How does a small helical protein grip a surface where greasy side chains sit right beside charged ones? That was the problem posed by this site on a beta-lactamase-inhibitor-like, PepSY-like domain-containing protein from Bacteroidota. Its helical portion mixes leucine and methionine with flexible lysines, while a neighbouring loop presents an aspartate and polar backbone. A binder has to make up for the water it displaces from those polar groups.

Target sequence: MPEQTDTTATITTGLSDGEITLDRLPGGVKEFVVKNYAGYKMVKALSDPLCQGGDAIDLAIAKAGAPNLSLIFKPDGSFVQQEEDVPLSTATNKIMKVLKTKYADYAVGTQIEKLILADKTVQYLADLTRGSVTREVIFTADGNVVCEK

Starting design, a 93-residue minibinder: SWLRALYLQMKRMVSANFGKQTPKEVRDNFKAFLKVYVEDGDFSKETAEMMLKEFDEKYIKLLEEKGKKMTKEEVEEALKKFFERLEKKLKKQ

All structures and binding effects here were predicted computationally, not measured. The starting model placed the binder's first helix mainly along the target's loop and its second against the helical portion. At each step, a script edited the best design so far, which served as the baseline.

The first step was V36Y, in the binder's second helix, where the valine nestled against target residues M96, K97 and K100. With the tyrosine present, the binder's hold on the target was predicted to loosen sharply. No reliable bound arrangement emerged, so there were no new contacts to read. A large aromatic ring may simply have been too much for the space the valine occupied.

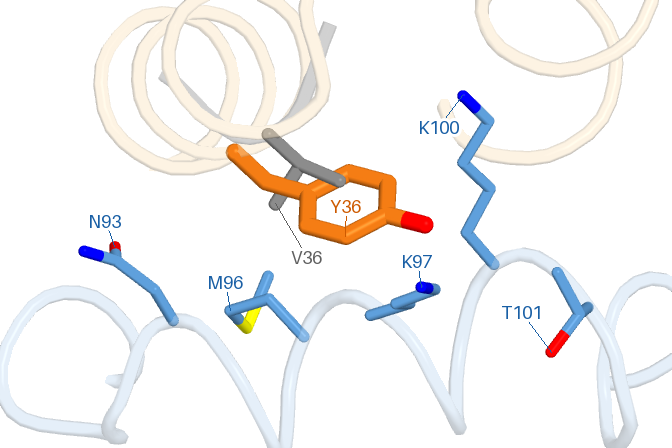
V36Y, with the old side chain in gray, the new one in orange and target residues N93, M96, K97, K100 and T101 in blue. Throughout, dashed lines are the polar contacts of just the one model drawn; only those that persist from model to model count as bonds in the text.

Next came M13R, in the first helix, replacing a methionine that only grazed the target's V108. For predicted binding, the edit was highly detrimental, and the binder could not be placed with confidence. Losing so faint a contact hardly explains this. Perhaps arginine put a charge where it could find neither water nor a partner.

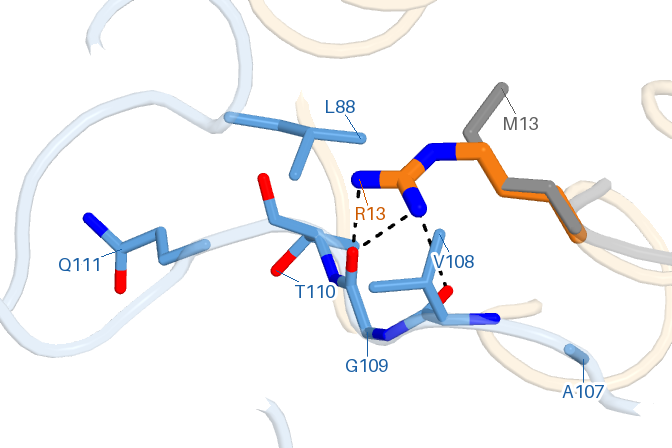
M13R beside target residues L88, A107, V108, G109, T110 and Q111.

A5Q lengthened a side chain early in the first helix, where alanine had made no lasting contact with the target. Relative to the baseline, this made a better binder in the prediction. The glutamine lay against the target's K100 and hydrogen-bonded to its backbone, while the binder's D42 picked up a salt bridge to the same lysine. The longer, polar side chain probably helped by spanning a gap that alanine could not. A5Q joined the baseline.

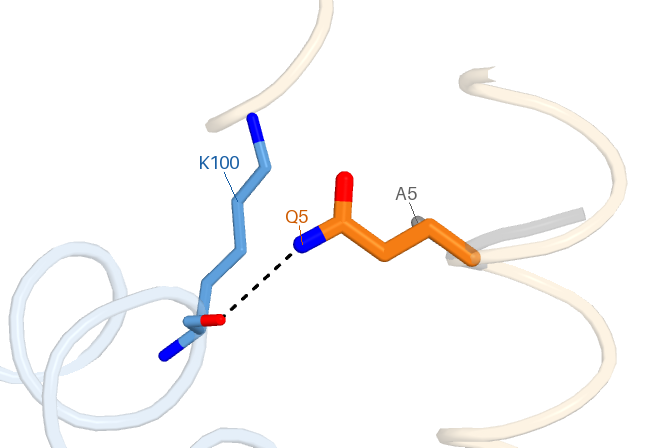
A5Q and the target's K100.

The following step tried V36Y on this new baseline, with the valine still resting on the target's M96, K97 and K100. With the edit, modelled binding weakened greatly, and once more no convincing complex formed. Whatever Q5 added on the first helix, it apparently could not offset a bulky ring on the second.

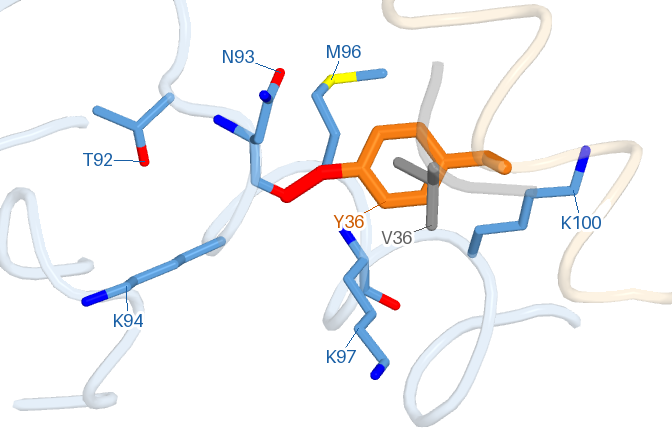
V36Y among target residues T92, N93, K94, M96, K97 and K100.

R12T changed a first-helix residue facing the target's loop. The arginine had hydrogen-bonded to the backbone of A104 there, leaned on D105 and A107, and formed a salt bridge with D105. Putting threonine in its place severely weakened predicted binding and left the binder's position uncertain. Threonine is short and uncharged, so it probably could not reach the same partners, and its branched side chain is also less comfortable in a helix.

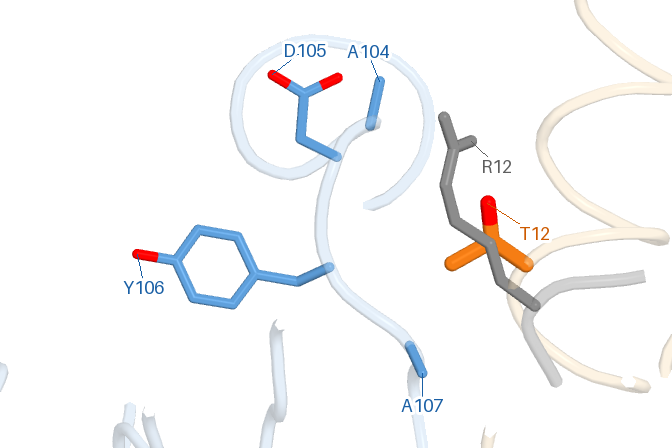
R12T next to target residues A104, D105, Y106 and A107.

N17H/K20H introduced a pair of histidines. In the first helix, N17 had hydrogen-bonded to the backbone of the target's V108 and touched T110, which K20, in a binder loop, merely brushed. Against the baseline, the pair lowered computed affinity. H17 kept the backbone hydrogen bond but rested on G109 instead of T110, and H20 stayed at the fringe. A ring may fit this loop less neatly than a small amide, though the effects of the two edits could not be separated.

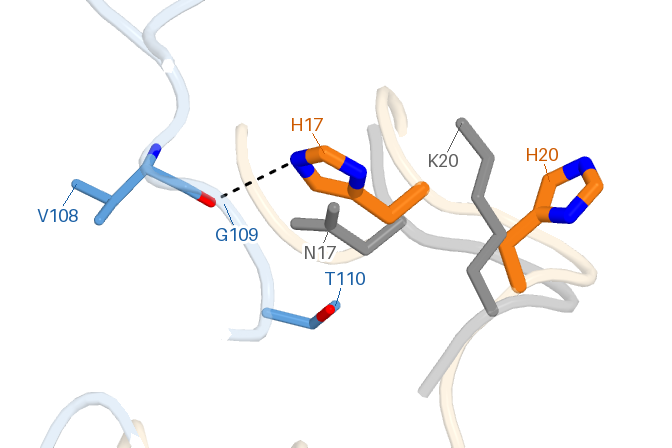
N17H/K20H with target residues V108, G109 and T110.

V36L added a single carbon to the binder's valine that sat against target residues M96, K97 and K100. Once leucine was in place, the binder's grip was expected to slacken markedly. The model offered no trustworthy docking arrangement. Since leucine is also hydrophobic, the likely trouble was shape: it reaches farther and branches at a different point.

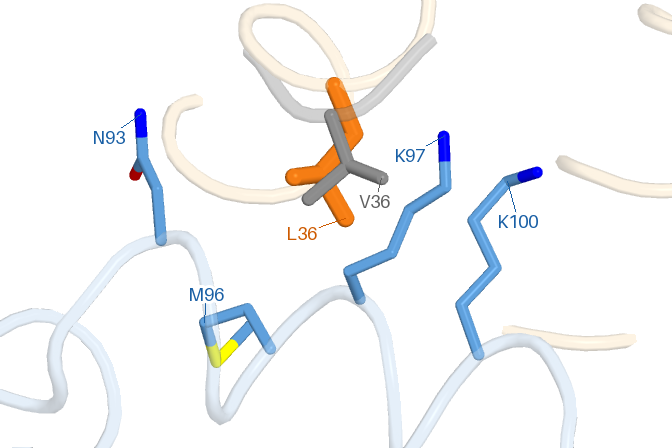
V36L with target residues N93, M96, K97 and K100.

V36A went the other way, trimming the side chain that met M96, K97 and K100 to a methyl group. This was strongly detrimental to predicted binding, with no well-defined complex to inspect. Alanine favors helices and is unlikely to clash, so lost packing was the more plausible cause. Together with tyrosine and leucine, it suggested a space that needed filling but had little room beyond a valine.

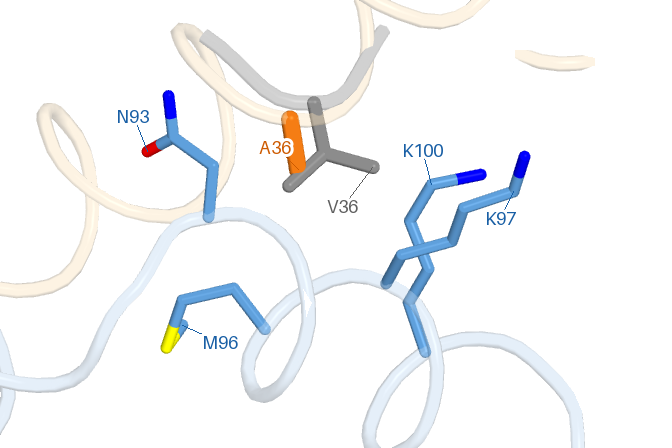
V36A with target residues N93, M96, K97 and K100.

One position along the second helix, Y37I replaced a tyrosine that lay against the target's K100. Compared with the baseline, the result was modelled as a far poorer binder, and its placement was unresolved. An aromatic ring offers a broad face for a lysine's long side chain, which the compact, branched isoleucine may have been unable to match.

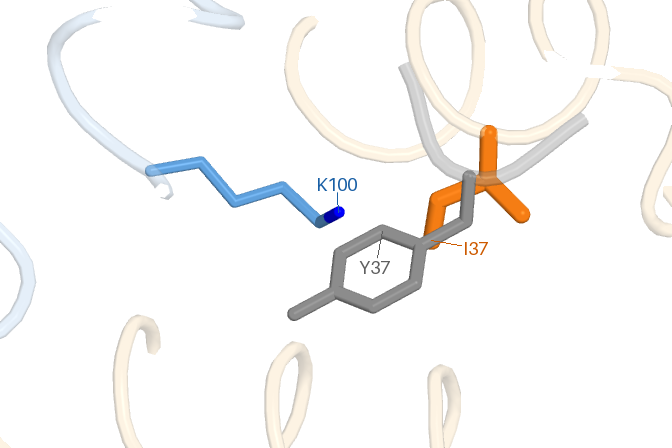
Y37I and the target's K100.

D40G removed a second-helix aspartate that formed salt bridges with the target's K97 and K100. With glycine there, predicted binding fell steeply. G40 had no persistent contact, and the binder's D42 also lost its salt bridge to K100, although Q9 gained a hydrogen bond to that lysine's backbone. The loss of charge pairing was the likeliest cause, possibly compounded by glycine's tendency to loosen a helix.

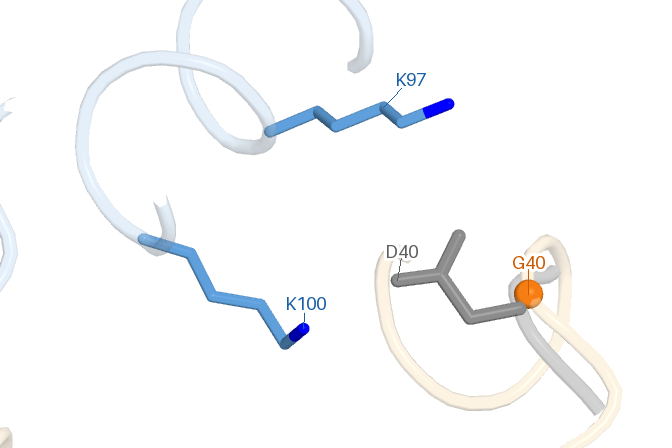
D40G with target residues K97 and K100.

A32E placed a glutamate in the second helix, where alanine had sat against the target's S89. This edit greatly weakened binding in the calculation, and no dependable pose was found. The longer side chain may have crowded a close approach between the proteins, or buried a charge without a partner. Lysines elsewhere on the site evidently did not make an acid welcome here.

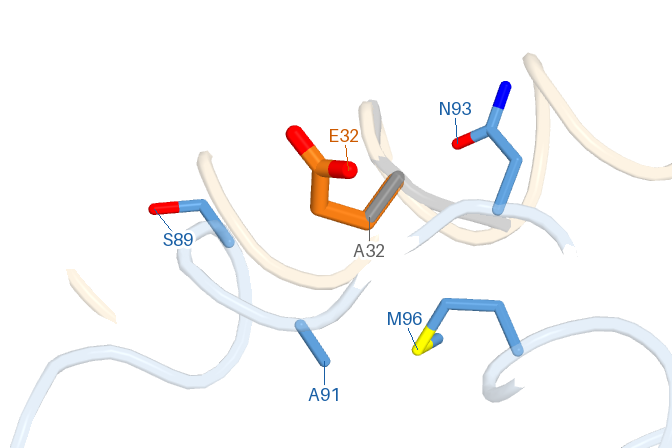
A32E near target residues S89, A91, N93 and M96.

Q9I exchanged a first-helix glutamine, which touched the target's K100, for isoleucine. Over the baseline, still carrying only A5Q, the edit raised predicted affinity. I9 also rested on K100, the binder's F33 now joined it, and the binder's N29 gained a hydrogen bond to the backbone of the target's S89. Meanwhile, K100 lost its backbone hydrogen bond from Q5 and its salt bridge with D42.

Lysine is charged only at its tip, and the rest of its side chain is hydrocarbon. Better nonpolar packing around that stem could explain why the trade paid off. The baseline became A5Q/Q9I.

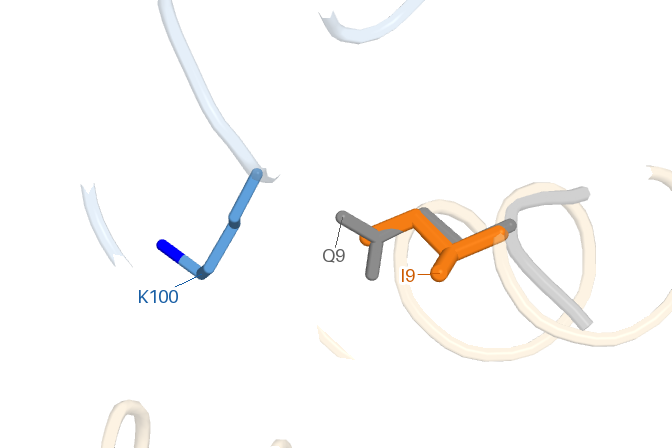
Q9I and the target's K100.

R12L/D40F put hydrophobic residues in place of charged ones on both helices. In this baseline, R12 hydrogen-bonded to the target's A104 backbone and touched D105 and A107, though without its earlier salt bridge, while D40 paired with K97 and K100. With both edits present, the predicted hold on the target loosened drastically.

L12 still touched D105 and A107 but lacked the hydrogen bond, and F40 lay on K97 and T101 with no charge to offer. New hydrogen bonding from the binder's Q5 to K100, and a salt bridge from its E39 to K97, did not make up the difference. The lost polar interactions probably mattered, but neither edit could be blamed alone.

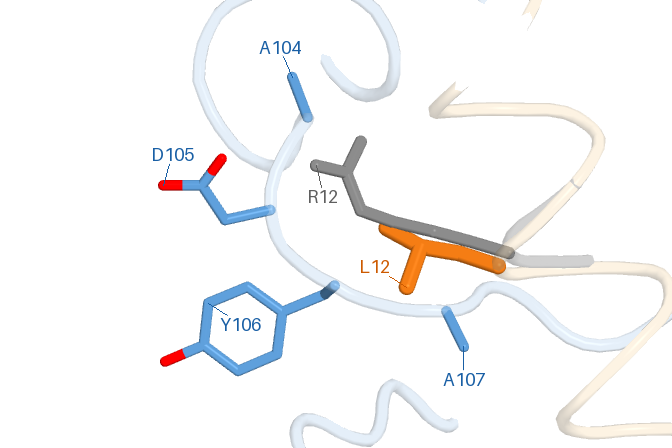
R12L with target residues A104, D105, Y106 and A107.

F33S swapped serine for the second-helix phenylalanine that pressed on the target's M96 and K100. For computed binding, this was very damaging, and the binder no longer settled into a credible position. A small hydroxyl-bearing side chain cannot cover the nonpolar surface that a phenyl ring does, so the edit probably left a hole in the interface.

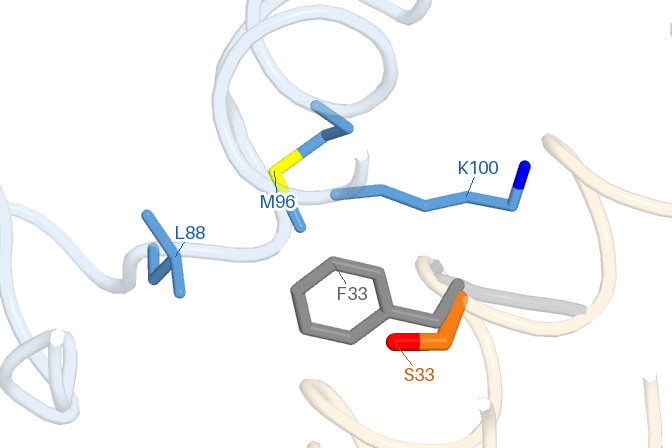
F33S, with the variant laid onto the earlier design's pose, beside target residues L88, M96 and K100.

R12Y put an aromatic ring in place of the arginine that hydrogen-bonded to the target's A104 backbone and lay along D105 and A107. Relative to the baseline, it made a poorer predicted binder. Y12 preserved the packing on D105 and A107 but not the hydrogen bond. Alongside the threonine and leucine variants, this suggested that covering the loop was not enough, and that arginine's reach and hydrogen-bonding tip both counted.

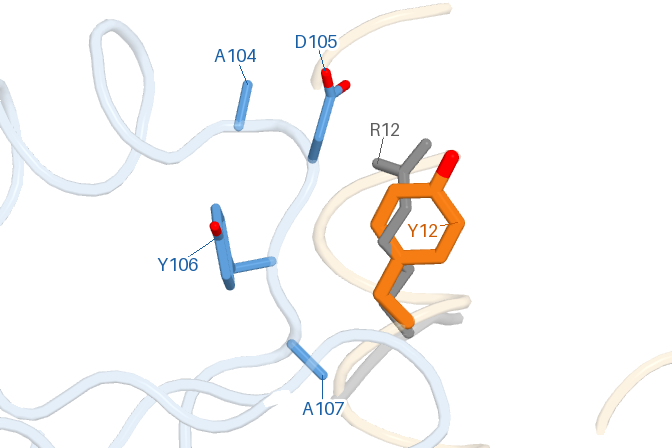
R12Y with target residues A104, D105, Y106 and A107.

M13L/N29S altered both helices. By now M13 rested on the target's T110, while N29 touched L88 and hydrogen-bonded to the backbone of S89. With the pair, modelled binding improved. L13 kept the T110 contact, whereas S29 gave up the hydrogen bond and only skimmed L88 and T110. Nearby, the binder's A32 gained contact with M96, and F33 with L88. A smaller residue at position 29 may have let the second helix settle onto the hydrophobic patch, or leucine may have steadied the first, but neither edit was tested alone. Both were kept.

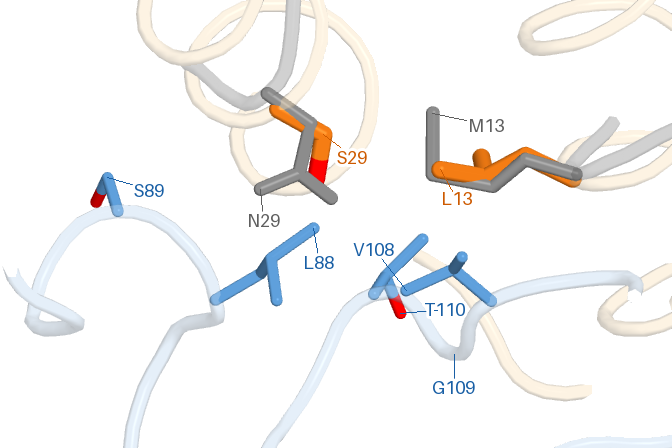
M13L/N29S with target residues L88, S89, V108, G109 and T110.

The best design overall was A5Q/Q9I/M13L/N29S. It was predicted to bind far better than the starting design, and its interface was modelled with confidence.

Final sequence: SWLRQLYLIMKRLVSANFGKQTPKEVRDSFKAFLKVYVEDGDFSKETAEMMLKEFDEKYIKLLEEKGKKMTKEEVEEALKKFFERLEKKLKKQ

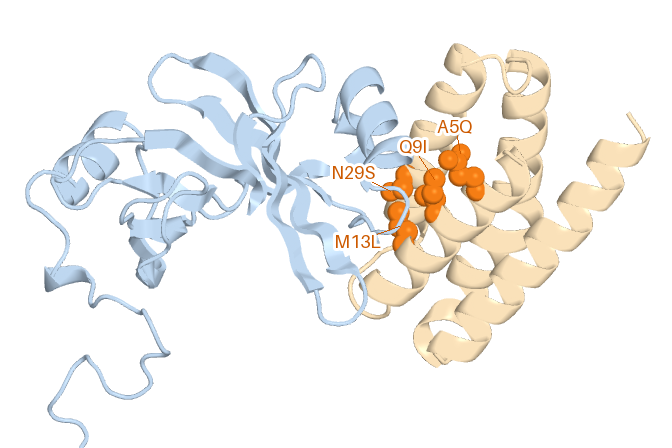
The whole final complex, with the target in pale blue, the binder in pale orange and the side chains that differ from the start as orange spheres.

For this target, the predictions favored a closely fitted nonpolar centre over L88, M96 and the stems of K97 and K100. On the binder, that meant valine at 36, aromatic rings at 33 and 37, a small alanine at 32 and isoleucine at 9. The target's K100 was the hub, contacted by Q5, I9, F33, V36, Y37 and D40. Glutamine was preferred to alanine at binder position 5, and leucine at 13 and serine at 29 were favored as a pair.

Around that centre, the predictions favored polar side chains with specific partners: aspartate at 40 for the target's K97 and K100, and arginine at 12 for its A104 backbone. Asparagine at 17, bonded to the target's V108 backbone, also looked worth keeping, though it was changed only together with K20. The edits to avoid were resizing V36, removing the rings at 33 or 37, stripping the charge from 12 or 40, and introducing arginine at 13 or glutamate at 32.